Biochemist: How does a small helical protein grip a site made of flexible loops and neighboring helices, where nonpolar patches lie among exposed backbone and charged side chains? That is the problem on this bacterial ribonuclease, VapC.

The target sequence is: MSHLLHVSFLLACGWSSHPKHTAARAWLERQAAFATSPLSEVGFVRVSMTPGYRASFSDSQAALADITSRKQARWLPADLHAAQLPVLANHAHVTDAYLVELARAHGLKLATLDDKLCNMNWAAGIAENPL

The starting minibinder is: SRLERLLELVEEELPGESELILNVLLYFLENKGAKAVLALTDEEIDETAEEAVSYMGLDEREKRKFRREHRRAFREGKRIVRRYYRENQ

The two are predicted to dock like this:
Amino acid sequence: MSHLLHVSFLLACGWSSHPKHTAARAWLERQAAFATSPLSEVGFVRVSMTPGYRASFSDSQAALADITSRKQARWLPADLHAAQLPVLANHAHVTDAYLVELARAHGLKLATLDDKLCNMNWAAGIAENPL
Amino acid sequence: SRLERLLELVEEELPGESELILNVLLYFLENKGAKAVLALTDEEIDETAEEAVSYMGLDEREKRKFRREHRRAFREGKRIVRRYYRENQ
């Protein structure tokens, strides 16, 4: 297992409306294993209900289950305390920094489509766009 | 319902628009209503495009193309909504 899936990557896997859907699904199928965690799954459901995806809550749950029920899927509990995060200047980075540090603590990369996240100094070596 | 008919009309008259663009337009009609959609400025429409494609891994050329198509689709969507209101009081 080499990757924890960021919310942005999960959204691409879950929705055909996502312009990277086909590529993200193909990548996911090639993995021997991949992880999801509470924050990435909660983020998936929340963002699926916004304008770009226009999903109901129940549709979001079903799309998430399609990903998490796969034999390659692994559950990664959120076993870091927020006090273990590096100092952050921007409130908007806190959730992303948590996922980066969770992946780091477990010897994983964070698979994301967010290029800005990949370029943050605190995400270096962990967050990557695998597409 | 009248809302359902409006949503169907918008979807029917904008063939060939991407699923993403239609999702955003239909979302706003369904959740904010026709009056709110008609009130959106071009700047506000561009902002909805930026939010919709945030973190989707699009490069700058893809984002510019999306913004252009999104704005065109919203303008046409507003025209359809105005016509529907005139014809259905």

Structural biologist: It has to cover those patches while compensating any polar group it takes away from water. Every structure and binding effect here is computed rather than measured.

Biochemist: Take L20K, in helix 2. The binder's Leu20 rests against the target's Gly52.

Structural biologist: It is predicted to be strongly deleterious, and no reliable binding arrangement emerges. A charge may be costly so close to an uncharged stretch of target loop. The starting sequence stays.

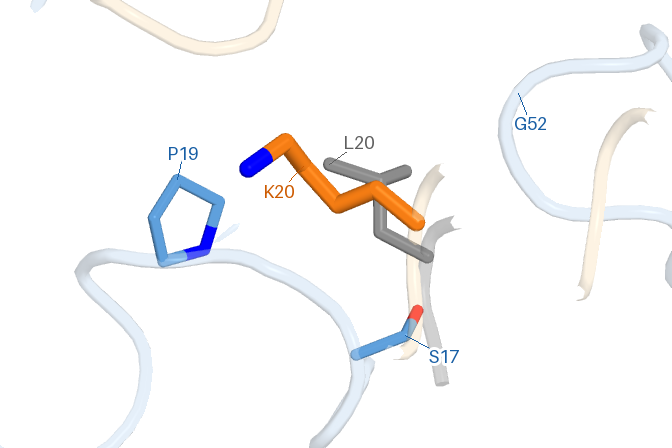
The L20K site beside target Ser17, Pro19 and Gly52, with the old side chain gray, the new one orange and target residues blue. Here and below, any dashes link polar atoms that lie close in one sampled model; a bond that most other predictions lack is treated as absent in the text.

Biochemist: What about T48V? The binder's Thr48, in helix 4, has no lasting contact with the target.

Structural biologist: That is predicted to be beneficial, and it becomes the working design. Valine makes no lasting contact in this model either, so the interface doesn't explain the gain. Replacing a hydroxyl with a methyl might improve the binder's own packing.

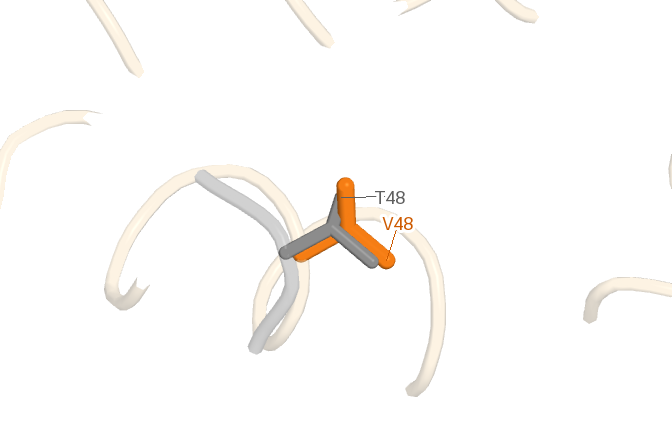
The T48V site, with no target residue near enough to draw.

Biochemist: And L20H/K32E? Both are in helix 2, where Leu20 meets target Gly52 and Lys32 has no regular partner.

Structural biologist: The pair is predicted to be strongly deleterious and is dropped. His20 hydrogen-bonds to the backbone of target Gly52 and reaches Tyr53. However, the binder's Asn23 loses a hydrogen bond to target Ser17, and its Met56 leaves target Tyr53. This variant can't separate the histidine's effect from the charge reversal's.

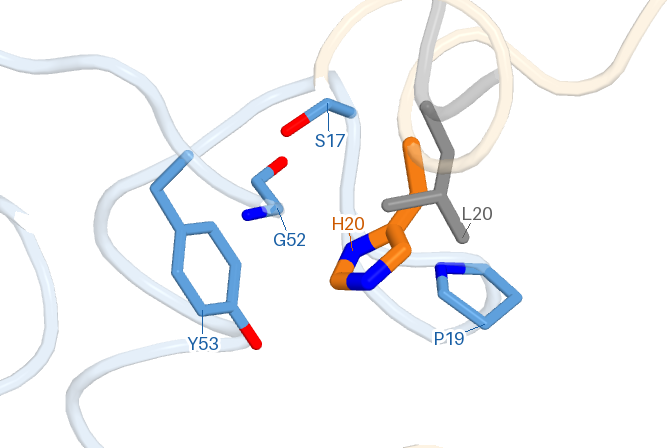
The L20H site with target Ser17, Pro19, Gly52 and Tyr53.

Biochemist: In helix 4, Met56 lies against the target's His18, Pro19 and Tyr53. What does M56S do?

Structural biologist: It is predicted to be deleterious, so methionine stays. Serine keeps only Pro19, and contacts shift elsewhere, with the binder's Tyr27 leaving target Thr50. A short polar side chain probably covers those rings less well than a long nonpolar one.

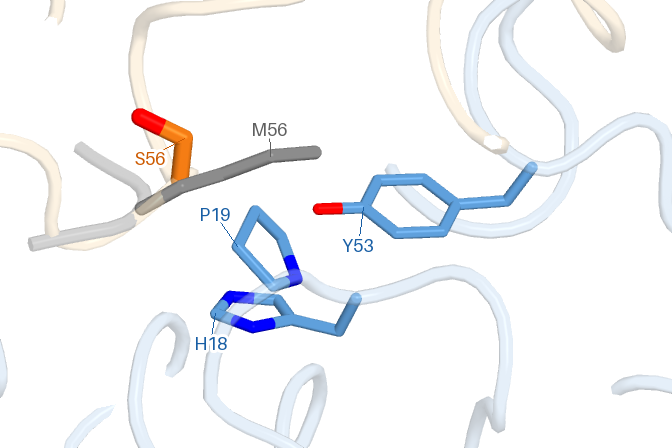
The M56S site with target His18, Pro19 and Tyr53.

Biochemist: Now L20H/V24A. The binder's Leu20 and Val24, a helical turn apart, touch target Gly52 and Pro51 respectively.

Structural biologist: Together they are predicted to be neutral, and aren't adopted. His20 lies against target Ser17, Gly52 and Tyr53, while Ala24 stays on Pro51 and forms a backbone-to-backbone hydrogen bond with it. The smaller side chain may allow a closer approach, but the same Asn23 and Met56 contacts are lost as with L20H/K32E. Histidine can evidently be accommodated, so that earlier penalty may reflect Glu32 or the retained Val24.

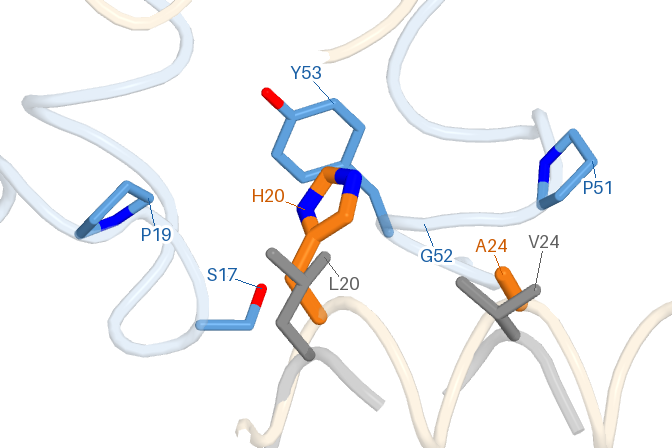
The L20H/V24A sites with target Ser17, Pro19, Pro51, Gly52 and Tyr53.

Biochemist: How about L20H/V24A/Y84F? It adds the binder's Tyr84, in helix 5, which doesn't engage the target.

Structural biologist: Again the variant is predicted to be neutral, and the working design stands. His20 and Ala24 make the same contacts, and Phe84 finds no partner. Losing that hydroxyl seems to matter little.

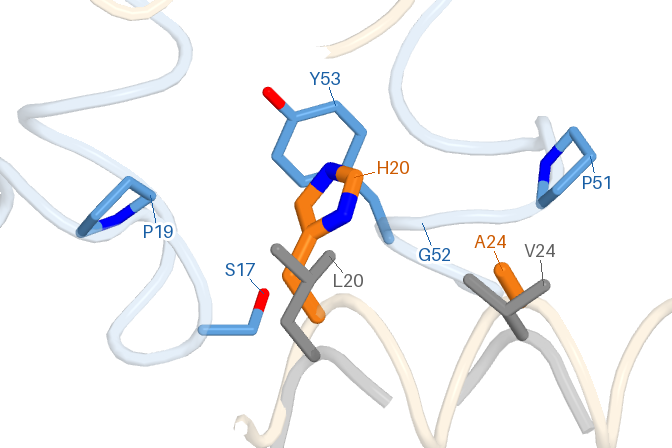
The L20H/V24A sites in the variant with Y84F, beside target Ser17, Pro19, Pro51, Gly52 and Tyr53.

Biochemist: And L20H/V24A/R67K? Arg67 is also in helix 5, with no persistent target contact.

Structural biologist: This combination is predicted to be beneficial, and all three mutations enter the working design. Ala24 again bonds to target Pro51, and His20 touches Gly52 and Tyr53. The binder's Tyr55 leaves target Asp114, settles against Ser8 and Leu11, and makes a backbone hydrogen bond to His18. Since the pair alone was neutral, R67K appears to tip the balance in this background. Lys67 doesn't engage the target, so any influence is presumably indirect.

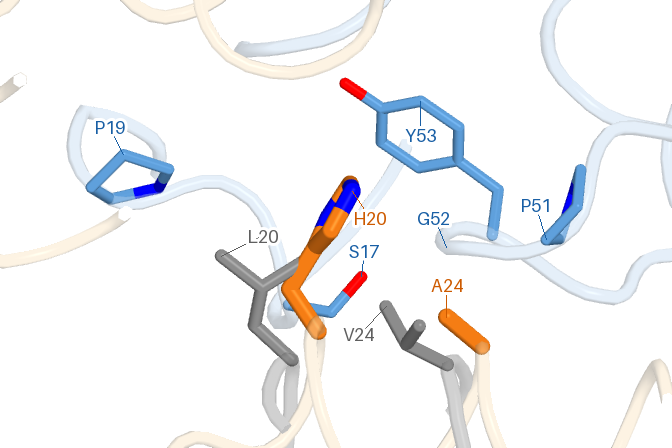
The L20H/V24A sites in the variant with R67K, beside target Ser17, Pro19, Pro51, Gly52 and Tyr53.

Biochemist: What happens with L25P? Leu25 is in helix 2 but has no regular target partner.

Structural biologist: The mutation is predicted to be neutral and isn't kept. Pro25 has no partner either. The binder's His20 loses target Gly52, while its Asn23 and Ala52 pick up target Tyr53. Proline usually disrupts helices, and the contacts don't explain its tolerance here.

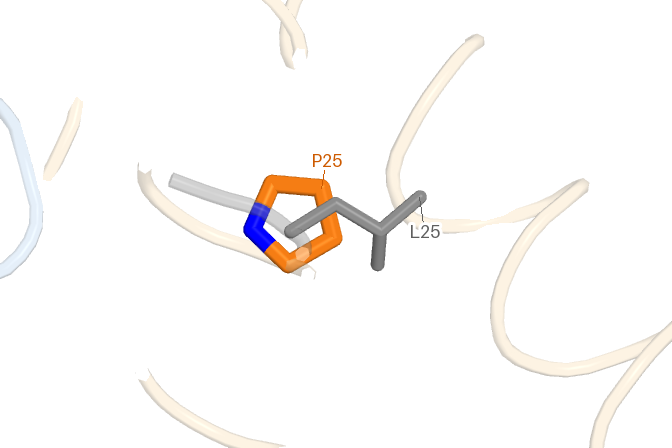
The L25P site, with no target residue within drawing range.

Biochemist: And P15A, in a binder loop that makes no sustained contact at that position?

Structural biologist: That too is predicted to be neutral, so it isn't taken up here. Alanine adds no contact, and the loop apparently manages without proline's rigidity.

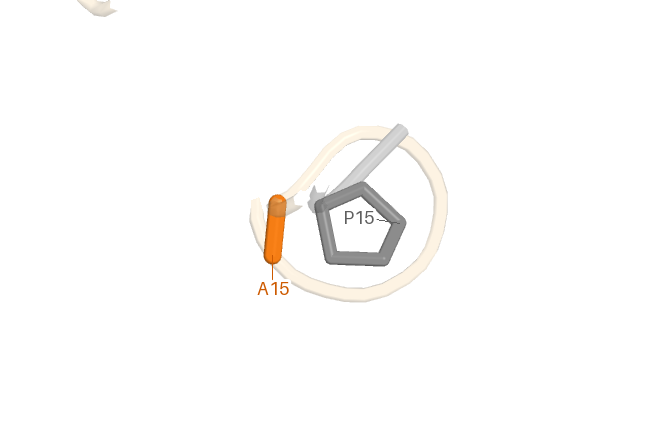
The P15A site, with no target residue close enough to show.

Biochemist: Tyr27, in helix 2, lies across the target's Thr50, Pro51 and Arg54. How does Y27V fare?

Structural biologist: It is predicted to be highly deleterious, leaving no dependable model of the complex. A broad aromatic ring can cover proline and lie alongside arginine, and valine probably lacks the reach. Tyrosine stays.

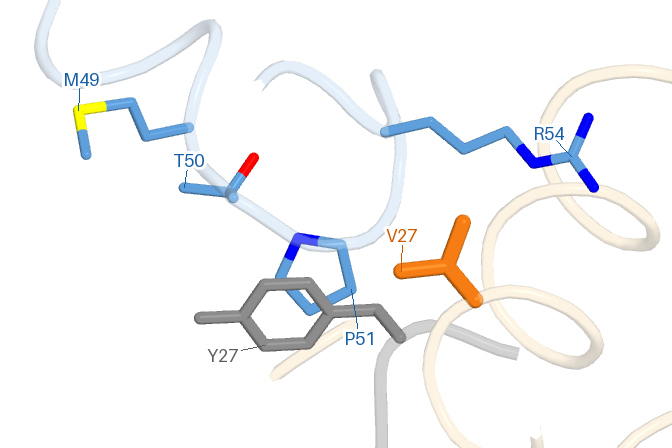
The Y27V site with target Met49, Thr50, Pro51 and Arg54.

Biochemist: Consider E50D/S54G/L58K. In helix 4, Glu50 grazes target Lys116 and Ser54 grazes target Asp114. Leu58, in the following loop, rests on target Pro19.

Structural biologist: The set is predicted to be strongly deleterious and is discarded. None of the new residues holds a target contact, although the binder's Glu51 gains a salt bridge to target Arg46 and touches Thr50. Uncovering Pro19 or loosening the helix with glycine could each contribute, but neither is isolated.

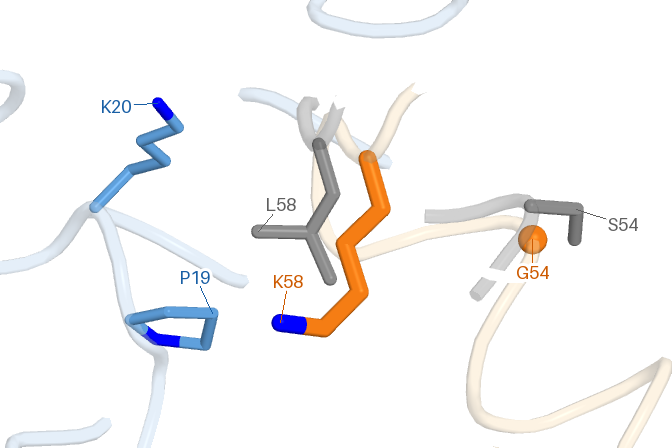
The L58K and S54G sites with target Pro19 and Lys20.

Biochemist: What of L26P/G57S? Leu26 in helix 2 leans on target Arg54, and the loop residue Gly57 just brushes target Lys20 and Leu113.

Structural biologist: These are predicted to be severely deleterious together, and neither is kept. No trustworthy arrangement remains to inspect. Proline might distort the helix at a contact point, or serine might strain a turn suited to glycine.

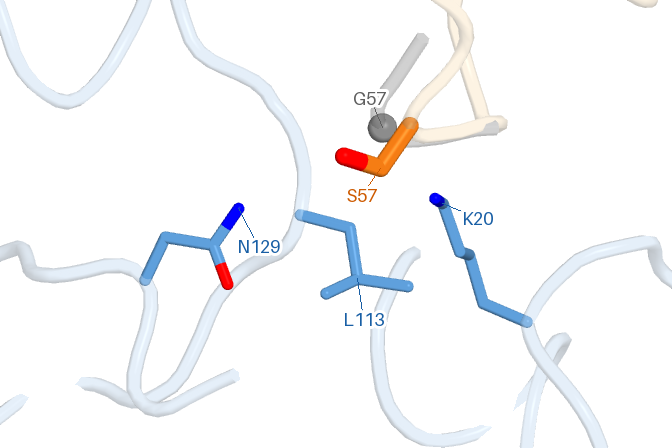
The G57S site with target Lys20, Leu113 and Asn129.

Biochemist: Then E19D/N23S/M56L. In helix 2, Glu19 touches target Ser17, while Asn23 hydrogen-bonds to the backbone of target Gly52 and lies against Arg54. The binder's Met56 now touches only Pro19.

Structural biologist: This variant is predicted to be strongly deleterious, so it is set aside. Asp19 keeps target Ser17, and Leu56 covers His18 and Pro19. Ser23 still touches Gly52 but loses the hydrogen bond and Arg54, and the binder's Tyr27 slips off Thr50. His20 now bonds to Gly52 instead. Shortening Asn23 is a plausible cause, though the mutations aren't separated.

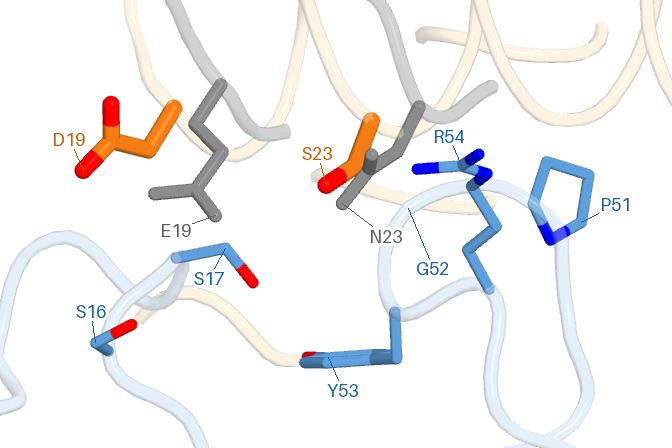
The N23S and E19D sites with target Ser16, Ser17, Pro51, Gly52, Tyr53 and Arg54.

Biochemist: And E19N/E51Q/Y55L? Glu19 touches target Ser17, and Glu51 has no stable partner. Tyr55, in helix 4, sits against target Ser8, Leu11 and Val47, with its backbone bonded to His18.

Structural biologist: The combination is predicted to be deleterious, and the working design is unchanged. Asn19 keeps Ser17 and Gln51 remains unengaged, but Leu55 trades all the tyrosine's contacts for target Asp114, a poor chemical match. That suggests the ring matters, although removing two negative charges could also count.

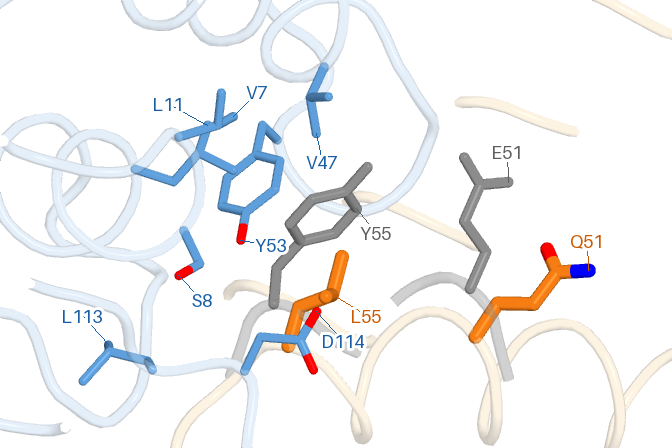
The Y55L and E51Q sites with target Val7, Ser8, Leu11, Val47, Tyr53, Leu113 and Asp114.

Biochemist: What about P15A/S54K? The binder's Pro15 has no target partner, and its Ser54 only skims target Asp114.

Structural biologist: The pair is predicted to be beneficial and joins the working design. Neither new residue holds a target contact. The binder's Tyr55 gains a hydrogen bond to target Arg46, although its Lys63 comes near the like-charged target Lys116. P15A alone was neutral, which points to S54K. Lysine favors helices more than serine does, so it may steady the segment carrying Tyr55.

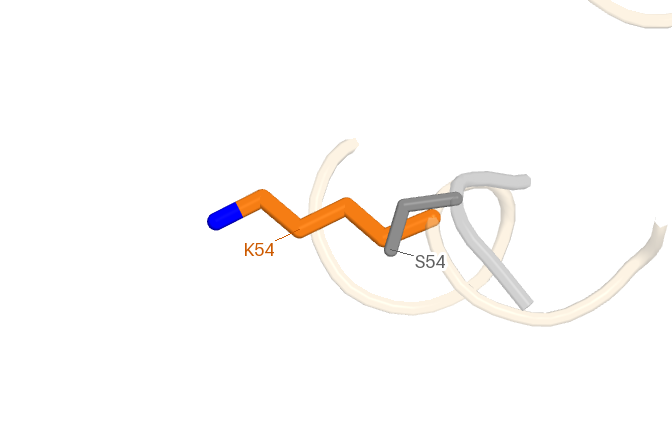
The S54K site, with no target residue near enough to appear.

Biochemist: The binder's His20 now touches target Ser17, Gly52 and Tyr53. What does H20Q do?

Structural biologist: It is predicted to be neutral, and histidine stays. Glutamine keeps those neighbors and hydrogen-bonds to Ser17, while the binder's Glu19 loses its bond to target Ser16. The gain and loss may cancel.

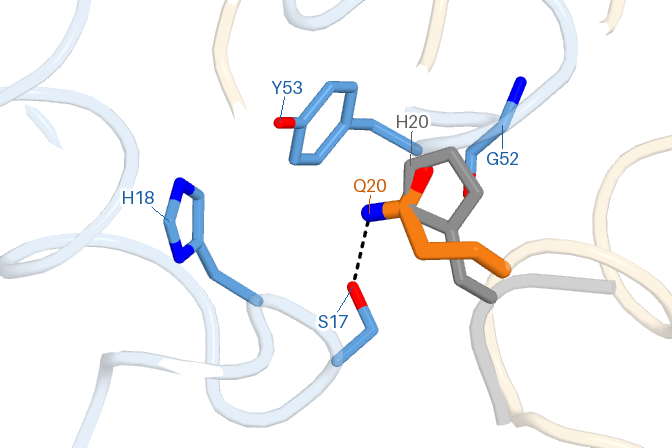
The H20Q site with target Ser17, His18, Gly52 and Tyr53.

Biochemist: And Y27F/V48A/Y55A? Tyr27 covers target Thr50, Pro51 and Arg54, and Val48 now touches Pro51 too. Tyr55 sits among target Val7, Ser8, Leu11 and Val47, hydrogen-bonding to His18 and Arg46.

Structural biologist: That is predicted to be strongly deleterious and isn't adopted. The binder shifts position, and Phe27 ends up against the target's Ala55. Ala48 keeps Pro51, but the binder's own Ala55 only grazes target Ser8 and His18. Target Pro51 also loses its hydrogen bond with Ala24 and its contact with Phe28. Removing the Tyr55 ring is a likely contributor, though the other mutations may share the cost.

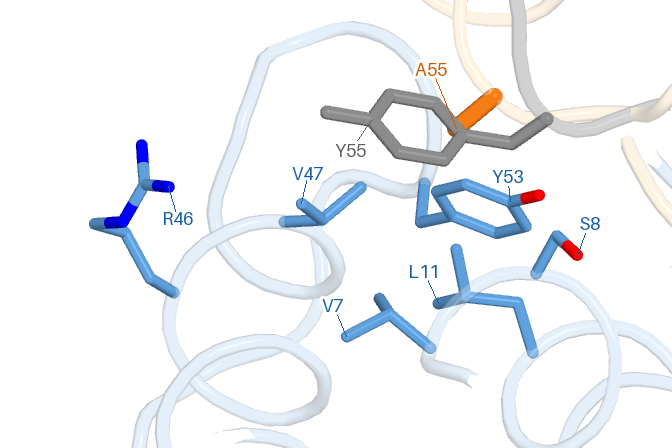
The Y55A site with target Val7, Ser8, Leu11, Arg46, Val47 and Tyr53.

Biochemist: Which design comes out best overall?

Structural biologist: The one carrying P15A/L20H/V24A/T48V/S54K/R67K. It is predicted to bind far better than the start, with a confidently modelled interface.

Its sequence is: SRLERLLELVEEELAGESEHILNALLYFLENKGAKAVLALTDEEIDEVAEEAVKYMGLDEREKRKFKREHRRAFREGKRIVRRYYRENQ

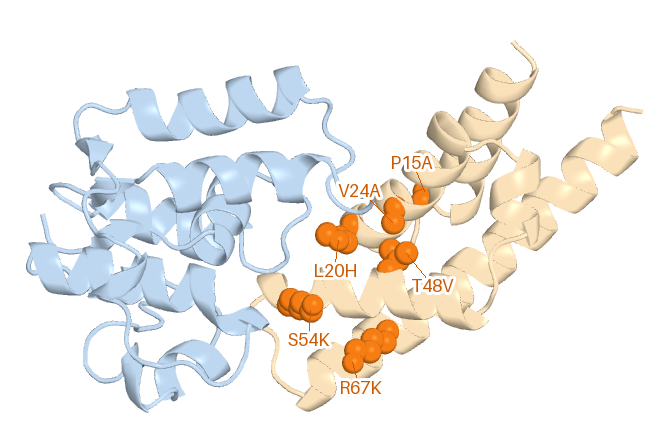
The final complex, with the target pale blue, the binder pale orange and side chains that differ from the start as orange spheres.

Biochemist: So what does this target want from a binder?

Structural biologist: The predictions favor helix 2 lying along the target loop from Thr50 to Arg54. Aromatic Tyr27 covers that loop, small Ala24 bonds to it at Pro51, and Phe28 and Val48 add nonpolar contact there. Asn23 supplies an amide for the Gly52 backbone, while Leu26 and acidic Glu30 meet Arg54. Binder position 20 accepts leucine or, alongside Ala24, histidine or glutamine, and Glu19 hydrogen-bonds to target Ser16.

On helix 4, they favor Tyr55, which combines a ring against target Val7, Leu11 and Val47 with a hydrogen bond to Arg46. Nonpolar Met56 and Leu58 cover target Pro19. Lysines at binder positions 54 and 67 appear to help indirectly.

They disfavor lysine at binder position 20, valine at 27 and serine at 56. Shrinking Asn23 or Tyr55, charging position 58 and putting proline at 26 also look risky, though that evidence comes only from combined mutations.